# Interface mutations in a minibinder against a glycosyl transferase

## The starting interface

The target was a glycosyl transferase, or possibly one domain of it: MKTNASKEVSDAFEQLTDGASQADFWRVFVLNDIGGIYMDIDAHLVWPLSKIIKEDDTEIFLLNKQHFTNYFIASQKNNPVLEKSISIIVQNIKNKTLDGGVYSLTGPMVINKAIGNSNVNHRYYKITCIQGSFTNEYFQYIDKPRGKWTHAKNEDLIKKAKKI

The starting design was an 82-residue minibinder: QLRPGEAERLFYNDDVAILAHGLPGERGEVLVVVVIIREGEDAKMFVKIFDSMDEARAFVRRVENLTAREVEEQLSDWEEVD

Folding the sequences together gives this model.
């Protein structure tokens, strides 16, 4: 099935050079396009999925304290939060908003901005999904940012113009 | 054995889930995570380092038939995660 990506969205995606940013963008696009569940490869369900997802859930955003994460997302297609996430990412790429790195360009900051003050269906991470870099070292500092998702410099997250 | 960053769910029922996470190092240590849901309370999460998966599985056998309250009582020397 051909994707429904606009040229603007696909052009923005092609500007990304980093795998973490590409995964961030891809997950919200695919979930919005066809629905489903996204999990980072190193994420682990606390209970089996049949215990976590209820029959009438149309979305589940994952809450860690007062902030939404993006390593687990469940959604039906055509979710306004995911649509807004895509729009924010496209604008960040167009505006070269690179100073917050992957986190701000494509990552969890985006979904938090898209949610804003809206009332979304959510689950707390402790009863849903734990990220696999949840080691003893990081565990003692769970309220601090994890290590960087990439070693790429912020300035290199977007393709540079080649045409002369 | 679990590599760093890998995890395995060792046990669950309606109120309790127990996972093991691989830790860095050569000894096969694991971080065991217990999540407890009790009626009328927020979920609680406790962690402890075990020397091996075998010890983690032994812990599971000791608690698998306990109520959530009884499991929590076994965790008095564990670290609670906020």
């Amino acid at each position: 099935m051909k994707t429904n990506a606009s040229k603007e969205v696909s052009d923005a995606f092609e500007q990304l050079t980093d795998g973490a940013s590409q995964a961030d963008f891809w997950r919200v696009f695919v979930l919005n396009d066809i629905g489903g569940i996204y999990m980072d490869i190193d994420a682990h369900l606390v209970w089996p999925l049949s215990k976590i997802i209820k029959e009438d859930d149309t979305e589940i955003f994952l809450l860690n304290k007062q902030h939404f994460t993006n390593y687990f997302i469940a959604s039906q297609k055509n979710n306004p939060v995911l649509e807004k996430s895509i729009s924010i990412i496209v604008q960040n790429i167009k505006n070269k908003t690179l100073d917050g790195g992957v986190y701000s360009l494509t990552g969890p900051m985006v979904i938090n901005k898209a949610i804003g003050n809206s009332n979304v269906n959510h689950r707390y991470y402790k009863i849903t999904c734990i990220q696999g870099s949840f080691t003893n070292e990081y565990f003692q500092y769970i309220d601090k940012p994890r290590g960087k998702w990439t070693h790429a410099k912020n300035e290199d997250l977007i393709k540079k113009a080649k045409k002369i | 054995q679990l590599r760093p960053g890998e995890a395995e769910r060792l046990f669950y029922n309606d109120d309790v889930a127990i996972l093991a996470h691989g830790l860095p190092g050569e000894r096969g240590e694991v971080l065991v995570v217990v999540v407890i849901i009790r009626e009328g309370e927020d979920a609680k999460m406790f962690v402890k380092i075990f020397d091996s998966m075998d010890e983690a599985r032994a812990f599971v056998r000791r608690v698998e038939n306990l109520t959530a309250r009884e499991v929590e009582e076994q965790l008095s020397d564990w670290e609670e995660v906020d």

All structures and binding changes below came from a computational model that assessed predicted interfaces, and none was measured.

The binder presented four strands to the target. The first ran along target residues His44 to Pro48, with Gly5, Arg9 and Asn13 making hydrogen bonds, while the binder's Asp14 formed a salt bridge with target Lys51. The other three laid mostly nonpolar side chains against target Val46 and Trp47 and a patch extending from Lys126 to Phe139. Near the binder's C-terminus, Val81 made a backbone hydrogen bond to target Lys126. Each candidate was built on, and compared with, the current lead, initially this design.

## The nonpolar face of the sheet

The first candidate combined Asp15Glu, Leu31Ala and Met45Leu. Asp15 had grazed target Trp47, Leu31 had rested on target Thr135 and Phe139, and Met45 on target Lys126, Ile130 and Phe134. Predicted binding was impaired. Glu15 remained peripheral, Ala31 lost Thr135 and Leu45 lost Ile130. Reduced packing was a plausible cause, although the mutations could not be separated.

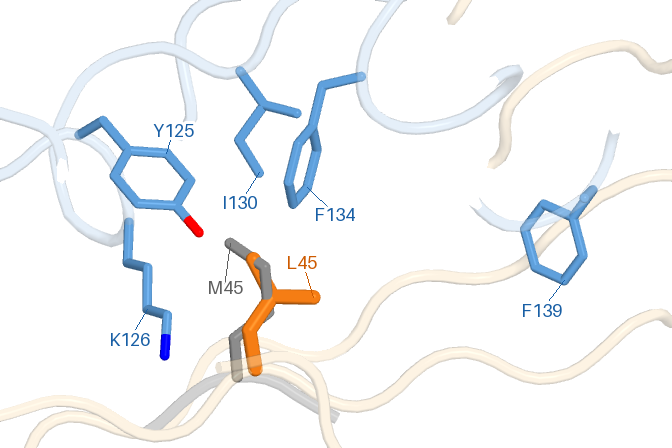
Met45Leu beside target Lys126, Ile130 and Phe134, with the old side chain gray, the new one orange and target residues blue. Each close-up shows one of several predicted models, with close polar atoms joined by dashes; the text counts only contacts that most of the models share.

Gly5Glu, Ala17Ile and Ile37Tyr came next. Gly5 had bonded through its backbone to target His44, Ala17 had contacted target Val46 and Trp47, and Ile37 had met target Trp47 and Ile127. With these mutations, modelled binding fell sharply, and no reliable complex was obtained. All three added bulk, so crowding was possible.

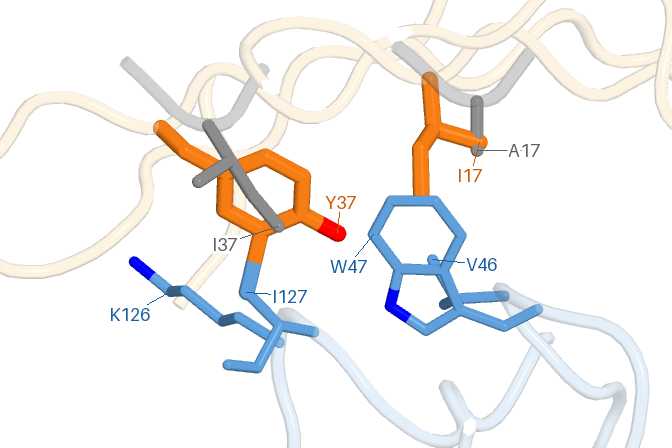
Ala17Ile and Ile37Tyr near target Val46, Trp47, Lys126 and Ile127.

Ala17Ile was then paired with Ala43Gln, at a fourth-strand position just within reach of target Lys126 and Ile127. This variant lost much of its predicted affinity and could not be placed with confidence. Its shared mutation with the previous candidate suggested that isoleucine was too large beside target Val46 and Trp47, though Gln43 may also have contributed.

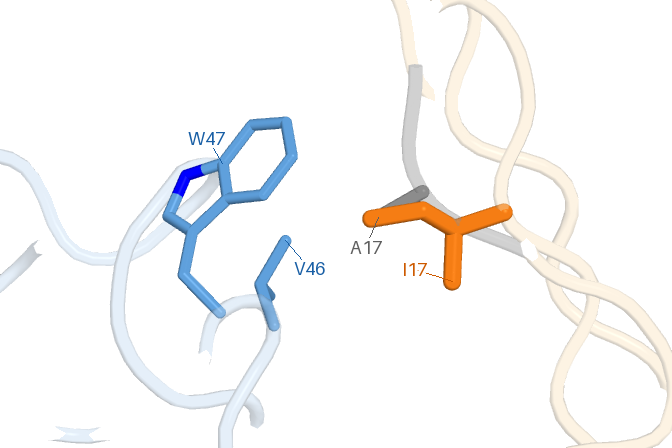
Ala17Ile beside target Val46 and Trp47.

Met45Phe alone replaced the side chain lying against target Lys126, Ile130 and Phe134. It greatly worsened computed binding and left the binder's placement uncertain. Flexible, unbranched methionine may have fitted this site in a way that neither a rigid ring nor branched leucine could. The starting design remained the lead.

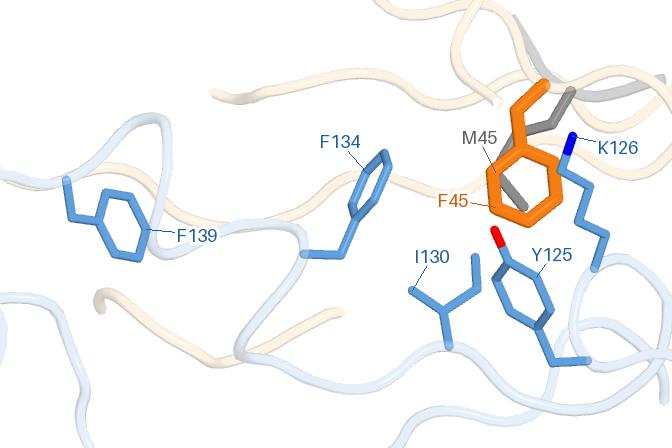
Met45Phe among target Lys126, Ile130 and Phe134.

Leu31Phe altered the third-strand residue resting on target Thr135 and Phe139. Predicted affinity increased, and this became the current lead. Phe31 itself had no consistent target contact, and the binder shifted. Its Tyr12, His21 and Ile36 now reached target Lys51, Gly132 and Val46, respectively, while Leu19 and Val35 left target Val46 and the Gly5 hydrogen bond disappeared. The benefit appeared to come indirectly, from this repositioning.

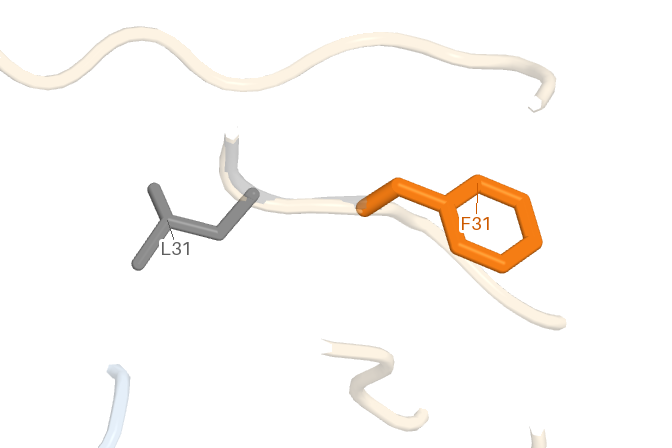
Leu31Phe, with the old binder superimposed on the new pose and no target residue near enough to be drawn.

## The second strand and flanking positions

Ala17Val and His21Phe changed two second-strand residues, the first against target Val46 and Trp47 and the second against target Gly132. Modelled binding improved, and both were carried forward. Val17 retained its partners, while Phe21 spread across target His44, Ile130, Gly132 and Thr135. The binder's Tyr12 lost target Lys51. The more hydrophobic ring plausibly covered this patch better, and valine apparently fitted where isoleucine had not, but neither mutation was tested alone.

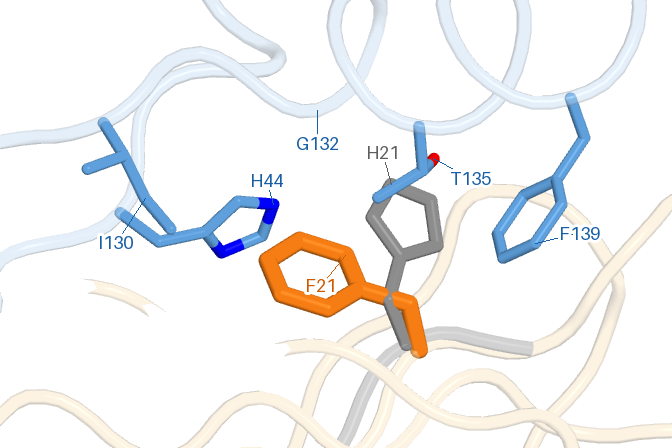
His21Phe near target His44, Ile130, Gly132 and Thr135.

The next candidate carried Asn13Tyr, Val16Met and Val81Asp. Asn13 had made a backbone hydrogen bond to target Trp47, which Val16 only brushed. Val81 had bonded to target Lys126 and packed against target Tyr138. With these substitutions, expected binding dropped steeply. Tyr13 lost its bond and Met16 remained marginal. Asp81 kept the backbone bond and added a salt bridge to Lys126, but gave up Tyr138 and lay near the negatively charged target Glu137. The lost contacts and charge repulsion may have outweighed the new ion pair.

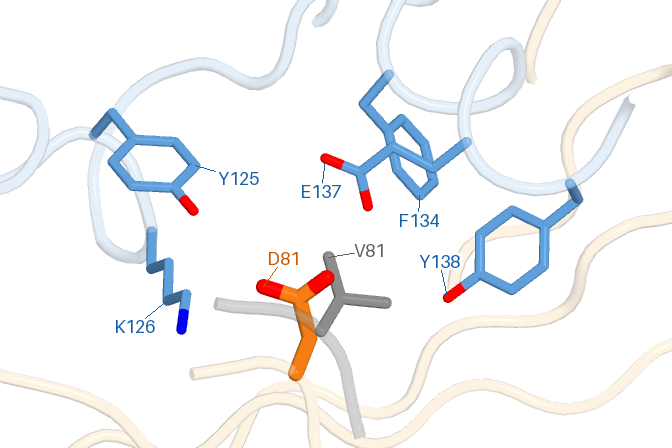
Val81Asp near target Lys126, Glu137 and Tyr138.

Phe21Trp enlarged the ring on the target's His44 and Ile130 patch, and Asp42Tyr replaced a residue lying against target Tyr124. The variant lost predicted affinity. Trp21 exchanged target Gly132 for Phe134, and Tyr42 stayed on Tyr124. Elsewhere, the binder's Val34 and Val81 lost target Phe134 and Tyr138, respectively, suggesting that the added bulk disturbed neighboring packing.

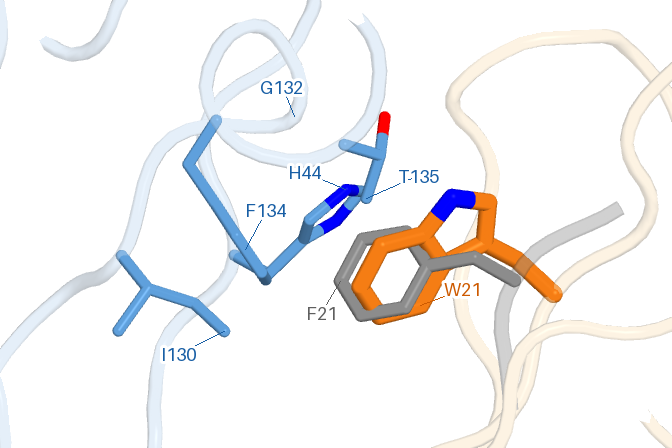
Phe21Trp near target His44, Ile130, Phe134 and Thr135.

## The rim and the third strand

Glu41Asp shortened a loop residue at the fringe of target Tyr124 and Ile127. It left computed binding essentially unchanged and was not retained. Asp41 kept both the charge and the glancing contacts, which probably explained the tolerance.

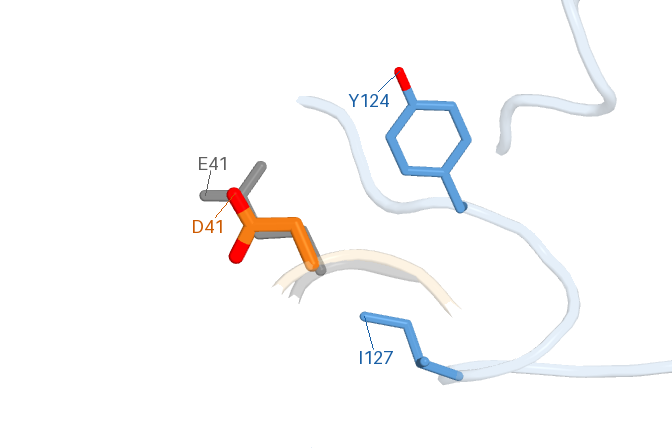
Glu41Asp beside target Tyr124 and Ile127.

Pro24Arg changed a second-strand residue that scarcely reached target Asn136. Predicted affinity was roughly maintained, so the lead stood. Arg24 approached target Asp143 without forming a salt bridge, and the binder's Val34 lost target Phe134. The position seemed too peripheral to matter much.

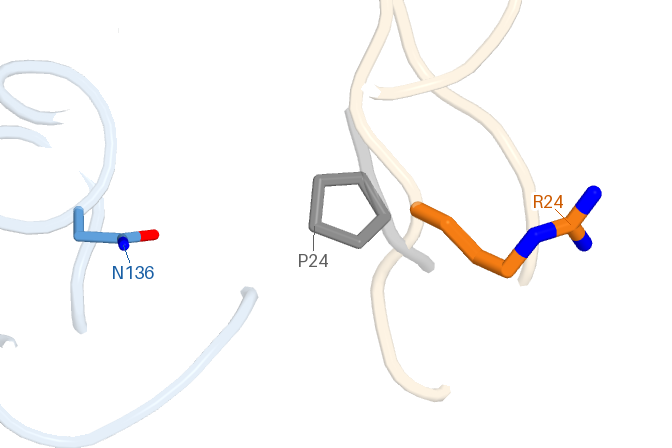
Pro24Arg near target Asn136.

Pro24Arg and Glu41Asp were then combined with Ile36Phe, at a third-strand position contacting target Val46 and Trp47. Modelled binding improved, and all three entered the current lead. Phe36 kept both partners and added target Lys126 and Ile130. Asp41 settled against target Tyr124, Arg24 skimmed target Tyr141, and the binder's Val47 regained target Phe139, although Arg9 and Tyr12 lost some first-strand contacts. Because the other two mutations had been neutral individually, the likeliest cause was the Phe36 ring bridging two target segments, though a joint effect was not excluded.

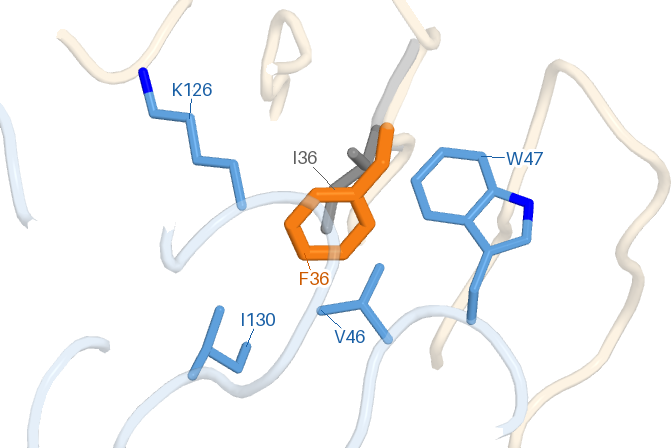
Ile36Phe between target Val46, Trp47, Lys126 and Ile130.

## Around target Trp47 and the outer contacts

Arg9Lys replaced a residue that hydrogen-bonded to the backbone of target Val46 and leaned on target Pro48. With this mutation, predicted binding stayed about level, and the lead was kept. Lys9 preserved the bond but lost Pro48. The binder's Asp14 gained bonds to target Trp47 and Lys51, while Asp41 left target Tyr124. Another long, basic hydrogen-bond donor appeared sufficient.

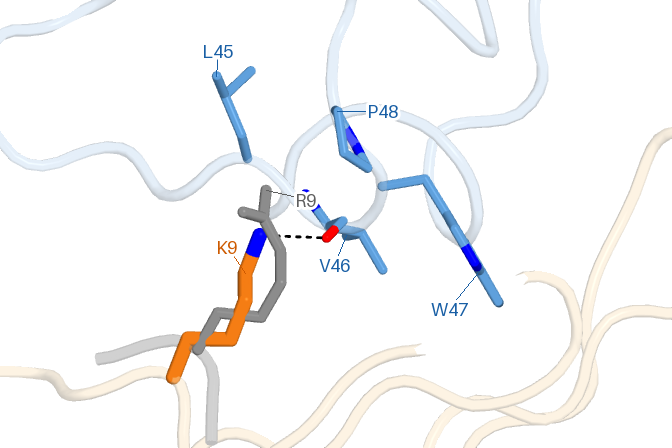
Arg9Lys beside target Val46, Trp47 and Pro48.

Asp14Gln and Ala43Arg followed. Asp14 had lightly touched target Trp47, and Ala43 now sat against target Trp47 and Lys126. The variant lost a great deal of computed affinity. Gln14 remained marginal. Arg43 bonded to the Lys126 backbone but brought two positive charges together, and the binder's Phe36 lost both Trp47 and Lys126. Although Arg9 gained contacts, repulsion and crowding probably dominated, and crowding could also have affected the earlier Gln43 variant.

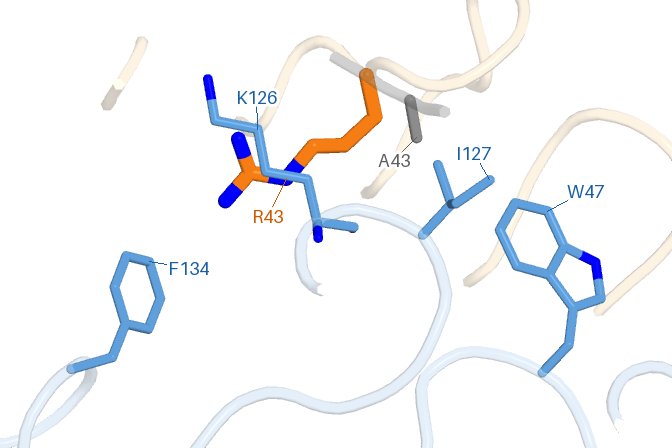
Ala43Arg near target Trp47, Lys126 and Ile127.

Arg9Leu, Phe36Val and Arg38Gly altered the donor to target Val46, the bridging ring, and a residue lying on target Trp47 and Ile127. Together they severely weakened predicted binding. Leu9 could not supply a side-chain hydrogen bond, Val36 retained only Val46, and Gly38 hardly reached its former partners. The binder's Asn13 bond to Trp47 and its contacts with target Tyr124 also disappeared. The damage probably reflected several of these losses.

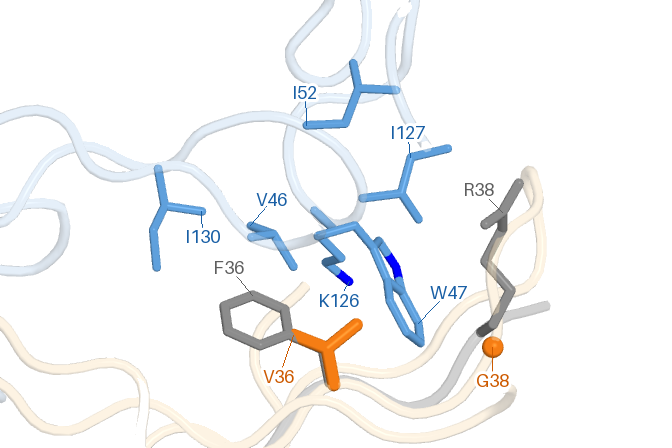
Phe36Val and Arg38Gly near target Val46, Trp47, Ile127 and Ile130.

The next candidate combined Arg24Ser, Glu26Ala and Val47Asp. Arg24 had skimmed target Tyr141, Glu26 had lacked a stable partner, and Val47 had rested on target Phe139. Expected affinity was approximately maintained, and the lead stayed. Ser24 remained peripheral and Asp47 lost Phe139, but Ala26 and the binder's Asp82 gained backbone hydrogen bonds to target Asp143 and Tyr125, respectively. These may have offset the lost packing.

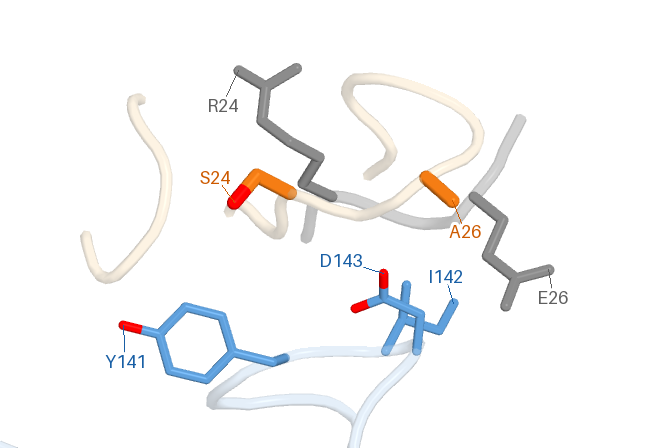
Arg24Ser and Glu26Ala near target Tyr141, Ile142 and Asp143.

Arg9Ile, Arg38Lys and Asp42Pro replaced residues contacting target Val46 and Pro48, Trp47 and Ile127, and Tyr124, respectively. Modelled binding was severely impaired, and no dependable pose emerged to explain it. Isoleucine, like leucine, lacked a side-chain donor, and proline could have disrupted the fourth strand.

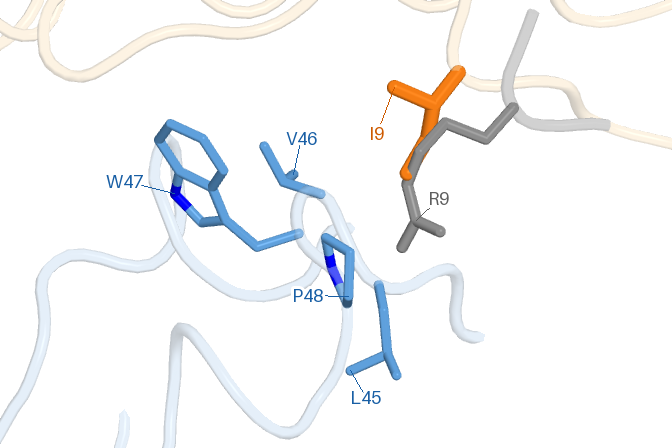
Arg9Ile beside target Val46, Trp47 and Pro48.

## The complete interface

The best design carried Ala17Val, His21Phe, Pro24Arg, Leu31Phe, Ile36Phe and Glu41Asp. It had a confidently modelled interface and was predicted to bind far better than the start.

Final sequence: QLRPGEAERLFYNDDVVILAFGLRGERGEVFVVVVFIREGDDAKMFVKIFDSMDEARAFVRRVENLTAREVEEQLSDWEEVD

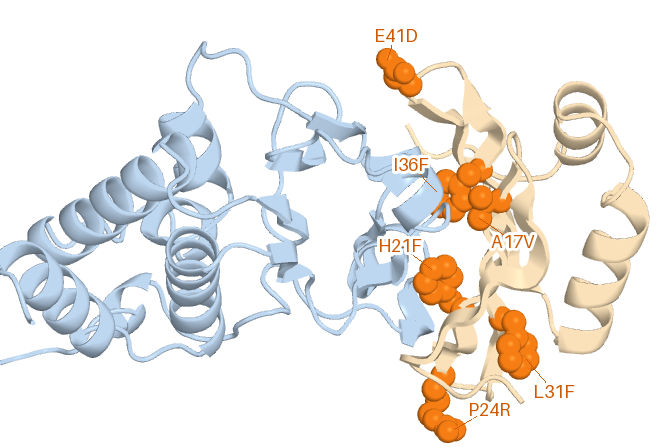
The final complex, with the target pale blue, the binder pale orange and side chains differing from the start shown as orange spheres.

The predictions favored closely fitted nonpolar packing on the binder's sheet: Val17 against target Val46 and Trp47, Phe21 against target His44 and Ile130, Phe36 spanning both target segments, and Met45 against target Lys126, Ile130 and Phe134. Phe31 was favored too, apparently through its effect on the pose. Around this core, the preferred designs kept a long, basic donor at binder position 9, Arg38 along target Trp47 and Ile127, a small residue at 43, and backbone hydrogen bonds from Asn13 and Val81. Binder positions 24 and 41 tolerated the changes tried.

The predictions most clearly disfavored phenylalanine at binder position 45. On evidence from combined mutations, they also argued against isoleucine at 17, tryptophan at 21, aliphatic residues at 9, truncation of 36 and 38, bulk or positive charge at 43 beside target Lys126, and an acidic residue at 81 near target Glu137.